# Substitutions in a minibinder against 3-hydroxyacyl-[acyl-carrier-protein] dehydratase

The target was a bacterial 3-hydroxyacyl-[acyl-carrier-protein] dehydratase.

Target sequence: MKLSFEDIKKIIPQRFPFIMIDKIIDIEPGKSATAIKNISGNDIFFLGHFPDKAVMPGAAIIEAMAQASIVLFATAKGDGNGKPQIYLFGSVKARFHHPVFPGDQLIIKVENVKSLPNGAYVSGEAFVDEKKVSEAELVFSVQNE

Starting binder sequence: GDSWEVELRFAEPVSSADLFKVLLRVFDRFIRPDSPARYEIRPGGTLTTELPYNDDKGEPRAATVTIRRN

Predicted complex (target, then binder):
Amino acid sequence: MKLSFEDIKKIIPQRFPFIMIDKIIDIEPGKSATAIKNISGNDIFFLGHFPDKAVMPGAAIIEAMAQASIVLFATAKGDGNGKPQIYLFGSVKARFHHPVFPGDQLIIKVENVKSLPNGAYVSGEAFVDEKKVSEAELVFSVQNE
Amino acid sequence: GDSWEVELRFAEPVSSADLFKVLLRVFDRFIRPDSPARYEIRPGGTLTTELPYNDDKGEPRAATVTIRRN
Repeated sequence: MKLSFEDIKKIIPQRFPFIMIDKIIDIEPGKSATAIKNISGNDIFFLGHFPDKAVMPGAAIIEAMAQASIVLFATAKGDGNGKPQIYLFGSVKARFHHPVFPGDQLIIKVENVKSLPNGAYVSGEAFVDEKKVSEAELVFSVQNE
Repeated sequence: GDSWEVELRFAEPVSSADLFKVLLRVFDRFIRPDSPARYEIRPGGTLTTELPYNDDKGEPRAATVTIRRN
């Protein structure tokens, strides 16, 4: 299953300039999702990061994983049945191996490792040119508004 | 090589916007190559500290941060 940028906006609340995924190229409901973020020199997170060399912040990579995880979780439930949901993060453990630059295409792969009563434990990986640049474990919870 | 591990724990779960702000501050203070504080963490070393931030409602909070330099 594939989702366009407009499809993603119907699922996640993040908007410009904080939306960090461009499209979903593969999704296995309840199991995994693969997202793309094209990195532009005009992305807002390069402001002040860094004057001598633009490097995508690790924080933005983790946010992309978080947003892909929300899409995975929401599509697995088939809900959004009129109730808005809030996604909150209790912990993150992340590793950063290689820098990401303007012009790169970031491939984000997230996997549901364990369902929790009101959330999930998700594993994420990020790739540029098939090289793993980052990986993370995210624990999030879902609240109804 | 120079890879970094960051672990964040929050006393109360946080929005993705607050998560982003905290991670950005960790990178800026401890990990970027020209940070003055980067050398507080020797190669192979670990630092655990509390990092203050203001949440998206302006309330003061802190995150527990563990950083490992490999």

All structures and binding effects here are model predictions, so experiments might show something different.

## Step 1: Leu8Ile

The interaction between the target and the Leu8Ile variant was predicted to be unaffected. Binder residue 8, in the first strand, hydrogen-bonded to target Val92 through its backbone, which isoleucine did equally well. Binder Glu5 lost its salt bridge to target Arg95 at no evident cost. The starting design remained the parent sequence.

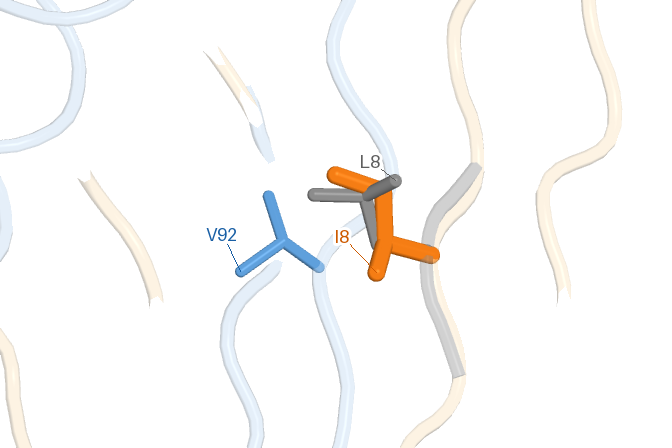
Leu8Ile beside target Val92, with the old side chain in gray, the new one in orange and target residues in blue. These views use one predicted model apiece and draw its polar contacts as dashes; the text follows the consensus of the predictions, so the two can differ.

## Step 2: Leu24Gln

On this prediction, Leu24Gln made binding stronger. Leucine in the binder's first helix had rested against target Pro57 and Ala59, whereas glutamine only grazed these and His49. Elsewhere, binder Ser3 exchanged packing for a hydrogen bond with target His97, while binder Val6 and Phe20 lost touch with target Phe96 and Phe18, respectively. These contacts did not clearly explain the gain. The variant became the parent sequence.

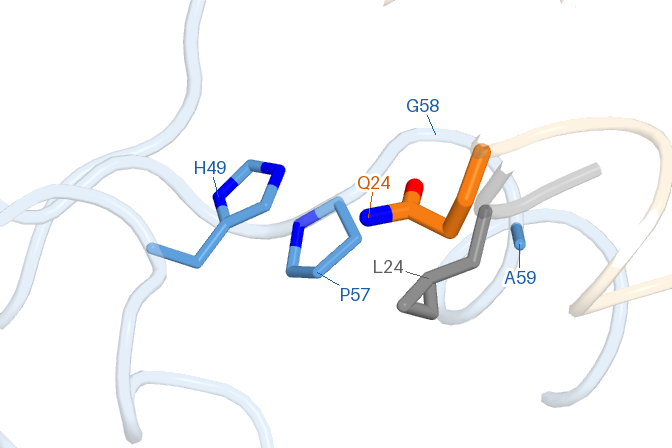
Leu24Gln with target His49, Pro57, Gly58 and Ala59.

## Step 3: Phe20Tyr

The binder was next modified through Phe20Tyr, and its predicted affinity rose. Tyrosine kept this helix position's contacts with target Ala59 and Ala60 and also reached Phe18 and Glu63. An aromatic ring with a polar tip may suit a nonpolar patch bordered by an acid, although no hydrogen bond appeared. Tyr20 was carried forward.

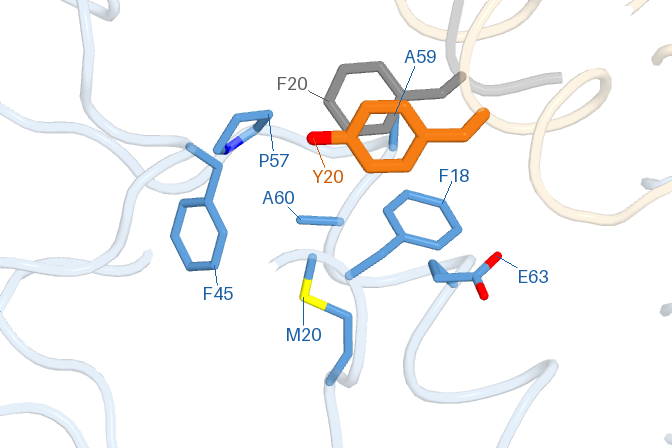
Phe20Tyr among target residues including Phe18, Ala59, Ala60 and Glu63.

## Step 4: Glu5Gln/Glu7Tyr/Val14Thr

Together, Glu5Gln/Glu7Tyr/Val14Thr disfavored binding in the model. On the binder's strand, Gln5 stayed against target Arg95 but gave up the salt bridge to Lys93, while Tyr7 lay against target Val92 and Lys93. In the following loop, Thr14 preserved the backbone hydrogen bond to target Phe89. Removing negative charge opposite a basic patch was a plausible cause, though no substitution was isolated. The parent sequence was kept.

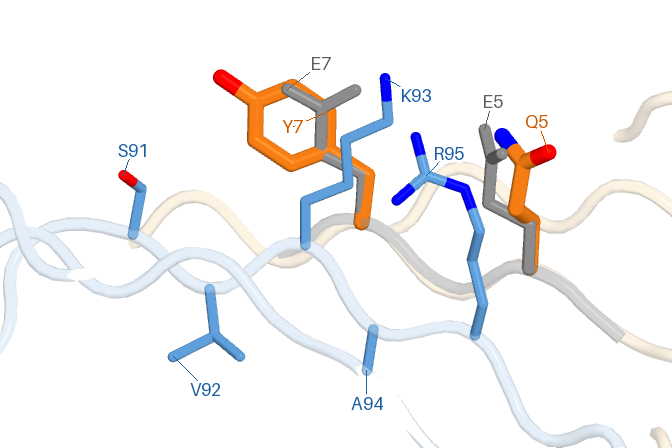
Glu5Gln and Glu7Tyr opposite the target strand from Ser91 to Arg95.

## Step 5: Glu7Asp/Tyr20Phe/Lys21Arg

The sequence containing Glu7Asp/Tyr20Phe/Lys21Arg was predicted to bind about as tightly as the parent sequence, which stayed in place. Binder Asp7 kept an acid against target Lys93, and binder residue 21 made no lasting contact in either form. Binder Phe20 lost target Glu63 but retained Phe18, Ala59 and Ala60, while binder Ala17 also met Phe18. In this combination, tyrosine's hydroxyl appeared dispensable.

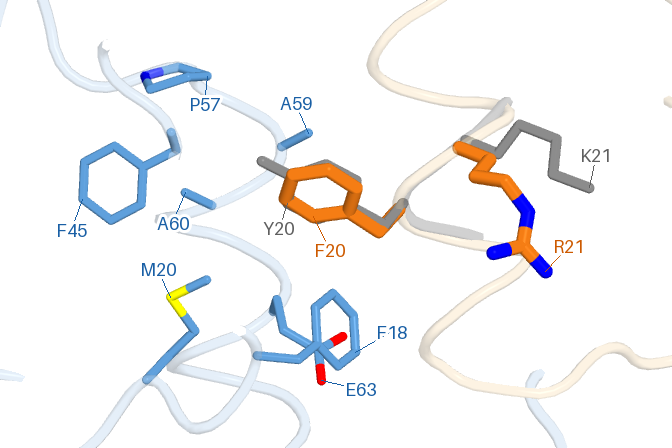
Tyr20Phe and Lys21Arg, with target residues including Phe18, Ala59, Ala60 and Glu63.

## Step 6: Ser3Asp/Gln24Leu/Arg25Leu

With Ser3Asp/Gln24Leu/Arg25Leu, the modelled interaction was essentially unchanged. Binder Asp3 lost serine's hydrogen bond to target His97. In the binder's helix, residue 24 touched target Ala59 as either glutamine or leucine, and residue 25 did not engage the target. Leucine's return without a net penalty suggested that glutamine's earlier advantage depended on context. None of these substitutions was kept.

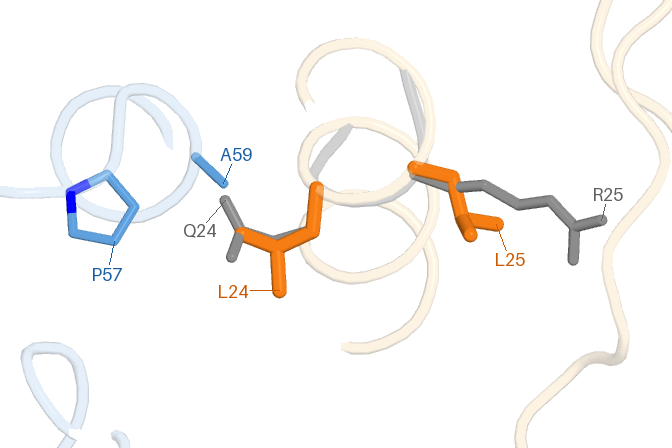
Gln24Leu and Arg25Leu, with target Pro57 and Ala59.

## Step 7: Glu5Arg/Ser15Gln/Leu19Arg

According to the prediction, Glu5Arg/Ser15Gln/Leu19Arg made binding much weaker. Binder Arg5 lost the salt bridge to target Lys93 and brought a positive charge close to Arg95. Binder Gln15, in the loop, settled against target Leu88. In the helix, Leu19 had nestled against target Phe89 and Val92; arginine left Val92, reached Ala66 and formed a salt bridge with Glu63. Binder Ser16 meanwhile lost its hydrogen bond to that glutamate and its contact with target Phe89.

Charge repulsion and a charged group in a largely nonpolar site probably outweighed the new contacts, including some along the binder's strand, but their shares could not be separated. The parent sequence was retained.

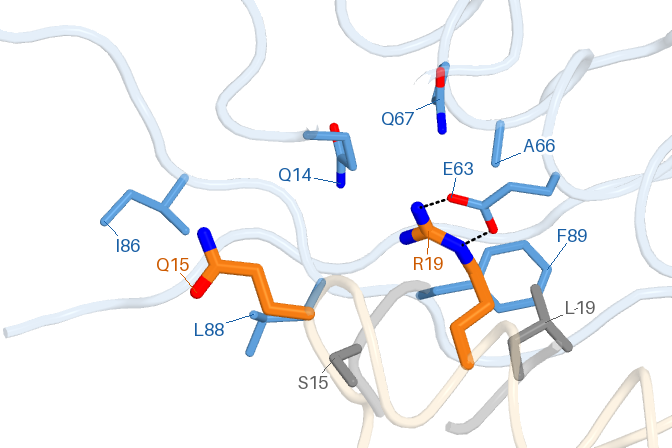
Leu19Arg and Ser15Gln, with target residues including Gln14, Glu63, Ala66, Leu88 and Phe89.

## Step 8: Leu23Met/Arg32Glu/Tyr39Ala

When the binder was modified through Leu23Met/Arg32Glu/Tyr39Ala, its computed affinity rose. Met23, in the helix, kept target Ala59 and traded Ile62 for Phe96, while binder Gln24 slipped away from Ala59. In the binder's loops, residue 32 touched target Phe50 with either charge, and residue 39 had no persistent contact. Flexible methionine may have fitted well against the aromatic ring of Phe96, but the gain could be credited only to the group, which entered the parent sequence together.

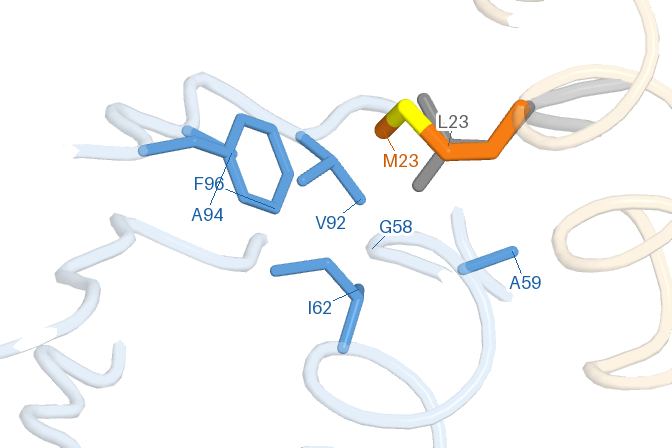
Leu23Met among target residues including Ala59, Ile62 and Phe96.

## Step 9: Phe27Asn

Phe27Asn, within the binder's first helix, was predicted to disfavor binding. Phenylalanine had covered target Gly58 and Phe96, whereas the small, polar asparagine merely brushed His49. Glycine leaves room for a ring to approach closely, so that nonpolar surface was probably left poorly filled. Renewed contact between binder Gln24 and target Ala59 did not compensate, and Phe27 stayed.

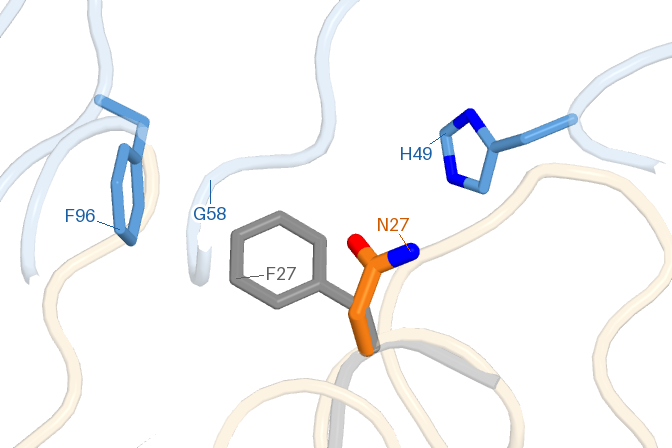
Phe27Asn with target His49, Gly58 and Phe96.

## Step 10: Pro33Glu

The sequence containing Pro33Glu bound with much the same tightness in the model. Neither side chain at this binder loop position engaged the target consistently, which likely left the new charge little to act on. The parent sequence kept proline.

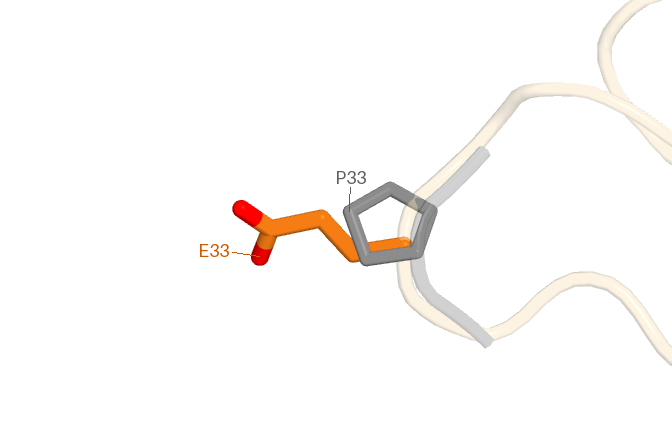
Pro33Glu, with no target residue near enough to be drawn.

## Step 11: Lys21Arg/Phe30Tyr/Gly45Ser

The interaction with the Lys21Arg/Phe30Tyr/Gly45Ser variant was predicted to be unaffected. Binder residues 21 and 30 in the first helix and 45 in the second strand had no stable target contacts before or after, consistent with the neutral result. The parent sequence was unchanged.

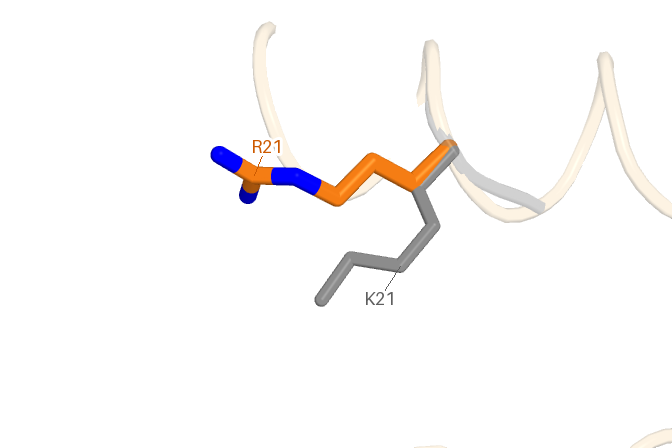
Lys21Arg, with no target residue close enough to show.

## Step 12: Ser3Thr

On this prediction, Ser3Thr left binding no different. Threonine, at the start of the binder's strand, kept the hydrogen bond to target His97 and also leaned against it, but lost serine's bond to the backbone of target Phe96. The changes may have offset each other, and Ser3 was retained.

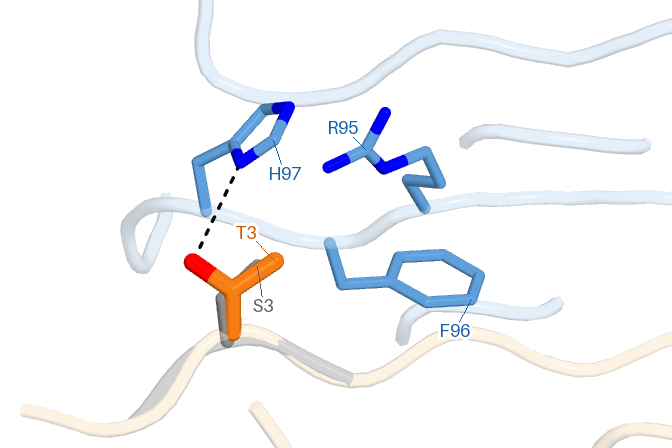
Ser3Thr beside target Arg95, Phe96 and His97.

## Step 13: Glu7Arg

The binder was then modified through Glu7Arg, and its predicted affinity held steady. Glutamate had lain against target Lys93, while arginine only skimmed Val92 and Lys93. Binder Glu5 also lost its salt bridge to that lysine, so neither this pairing nor an acid at position 7 seemed essential on its own. The substitution was not adopted.

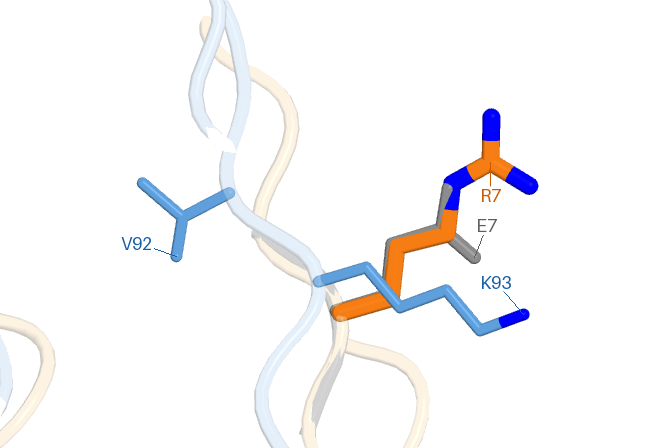
Glu7Arg beside target Val92 and Lys93.

## Step 14: Leu8Val

Leu8Val, within the binder's pairing strand, had a neutral influence on computed binding. Like isoleucine earlier, valine maintained the backbone hydrogen bond to target Val92. Both are well suited to strands, and side-chain size seemed to matter little over this range. Leu8 stayed.

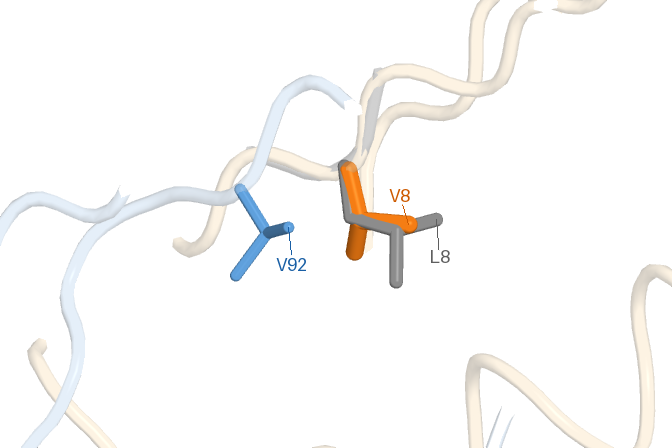
Leu8Val opposite target Val92.

## Step 15: Ala17Leu

The sequence containing Ala17Leu was expected to bind with unchanged tightness. Leucine turned a glancing contact between the binder's helix and target Phe18 into a firmer one, yet the added nonpolar contact brought no evident benefit. The parent sequence kept alanine.

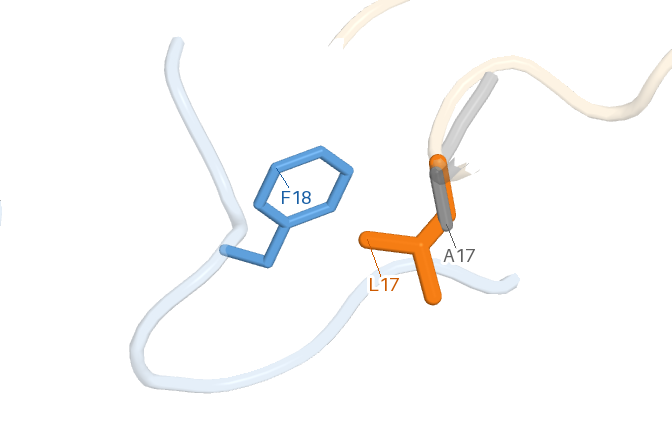
Ala17Leu next to target Phe18.

## Step 16: Tyr20Leu

For the Tyr20Leu variant, the predicted interaction suffered. Tyrosine had spanned target Phe18, Ala59 and Ala60, but leucine reached only Ala59, and a new hydrogen bond from binder Glu32 to target His49 did not make up the difference. Since phenylalanine had been tolerated, the broad aromatic ring seemed to be what this position needed. Tyr20 remained.

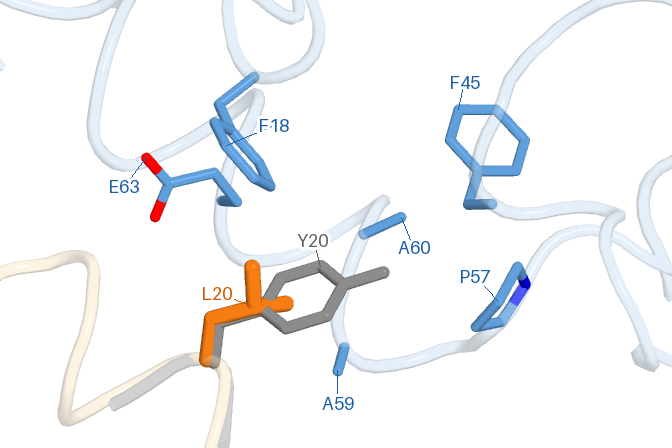
Tyr20Leu among target residues including Phe18, Ala59, Ala60 and Glu63.

## Step 17: Leu8Ile/Leu19Tyr/Glu32Ala

In the model, Leu8Ile/Leu19Tyr/Glu32Ala made binding no different. Binder Ile8 kept its backbone bond to target Val92, and binder Ala32 still touched target Phe50. Binder Tyr19 retained target Phe89 and Val92, reached Ile62 and Glu63, and hydrogen-bonded to the backbone of Ala59. The site thus accommodated a larger uncharged residue, but the extra contacts yielded no net gain in this combination. The parent sequence was kept.

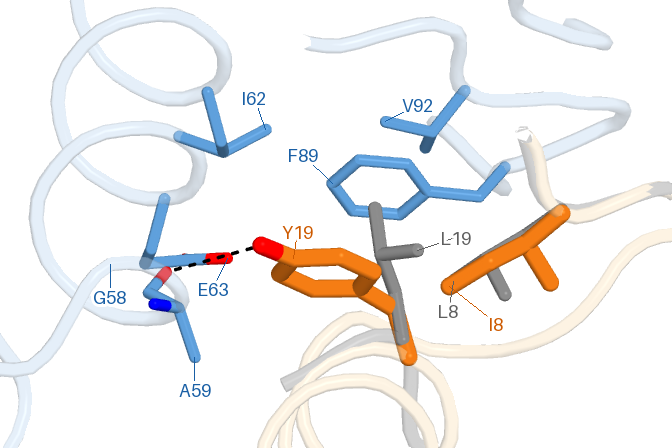
Leu19Tyr and Leu8Ile, with target residues including Ala59, Ile62, Glu63, Phe89 and Val92.

## Step 18: Asp2Gln/Phe10Gly/Phe27Trp

Asp2Gln/Phe10Gly/Phe27Trp strongly disfavored binding in the prediction. Binder residue 2 only grazed target Phe96 and His97 in either form. Binder Gly10 lost the backbone hydrogen bond to target Gly90, perhaps because glycine's flexibility loosened the strand. Binder Trp27 kept target Phe96 but lost Gly58, and binder Ser16 lost target Phe89. Either the loosened strand or the bulkier ring could have been responsible, and the variant was discarded.

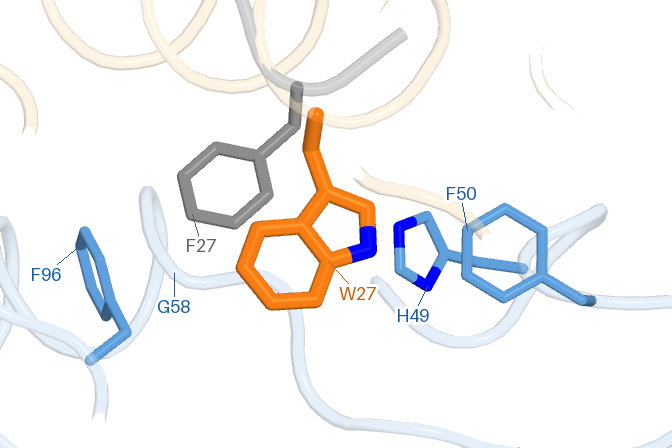
Phe27Trp with target His49, Phe50, Gly58 and Phe96.

## The final design

The best design was the one from step 8, carrying Phe20Tyr/Leu23Met/Leu24Gln/Arg32Glu/Tyr39Ala. It was predicted to bind far better than the starting design, with a confidently modelled interface.

Final binder sequence: GDSWEVELRFAEPVSSADLYKVMQRVFDRFIEPDSPARAEIRPGGTLTTELPYNDDKGEPRAATVTIRRN

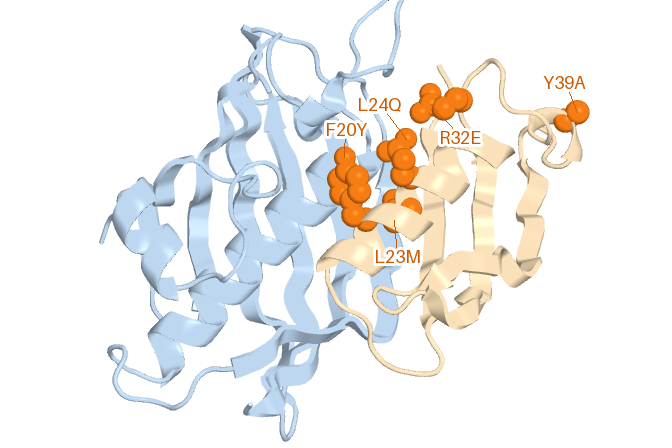
The final complex, with the target in pale blue, the binder in pale orange and side chains that differ from the start as orange spheres.

## What this target wants from a binder

The predictions favored a strand and loop whose backbone, at binder positions 4, 6, 8, 10 and 14, paired with target Phe96, Ala94, Val92, Gly90 and Phe89. Leucine, isoleucine and valine all served at position 8. Binder Glu5 complemented target Lys93 and Arg95, and variants replacing it fared worse, though always alongside other substitutions.

On the binder's helix, the predictions favored aromatic rings at position 20, against target Phe18, Ala59 and Ala60, and at position 27, against Gly58 and Phe96. Position 19 accepted leucine or tyrosine beside target Phe89 and Val92, and binder Ser16 hydrogen-bonded to target Gln14 and Glu63. Binder Met23 and Gln24 were worth keeping, although methionine was never tested alone and glutamine's benefit was unexplained. Positions 3, 7, 17 and 32 were more permissive.

The clearest things to avoid were leucine at position 20 and asparagine at 27. Arginine at 5 or 19, glycine at 10 and tryptophan at 27 were also suspect, having appeared in the combinations with the largest predicted losses.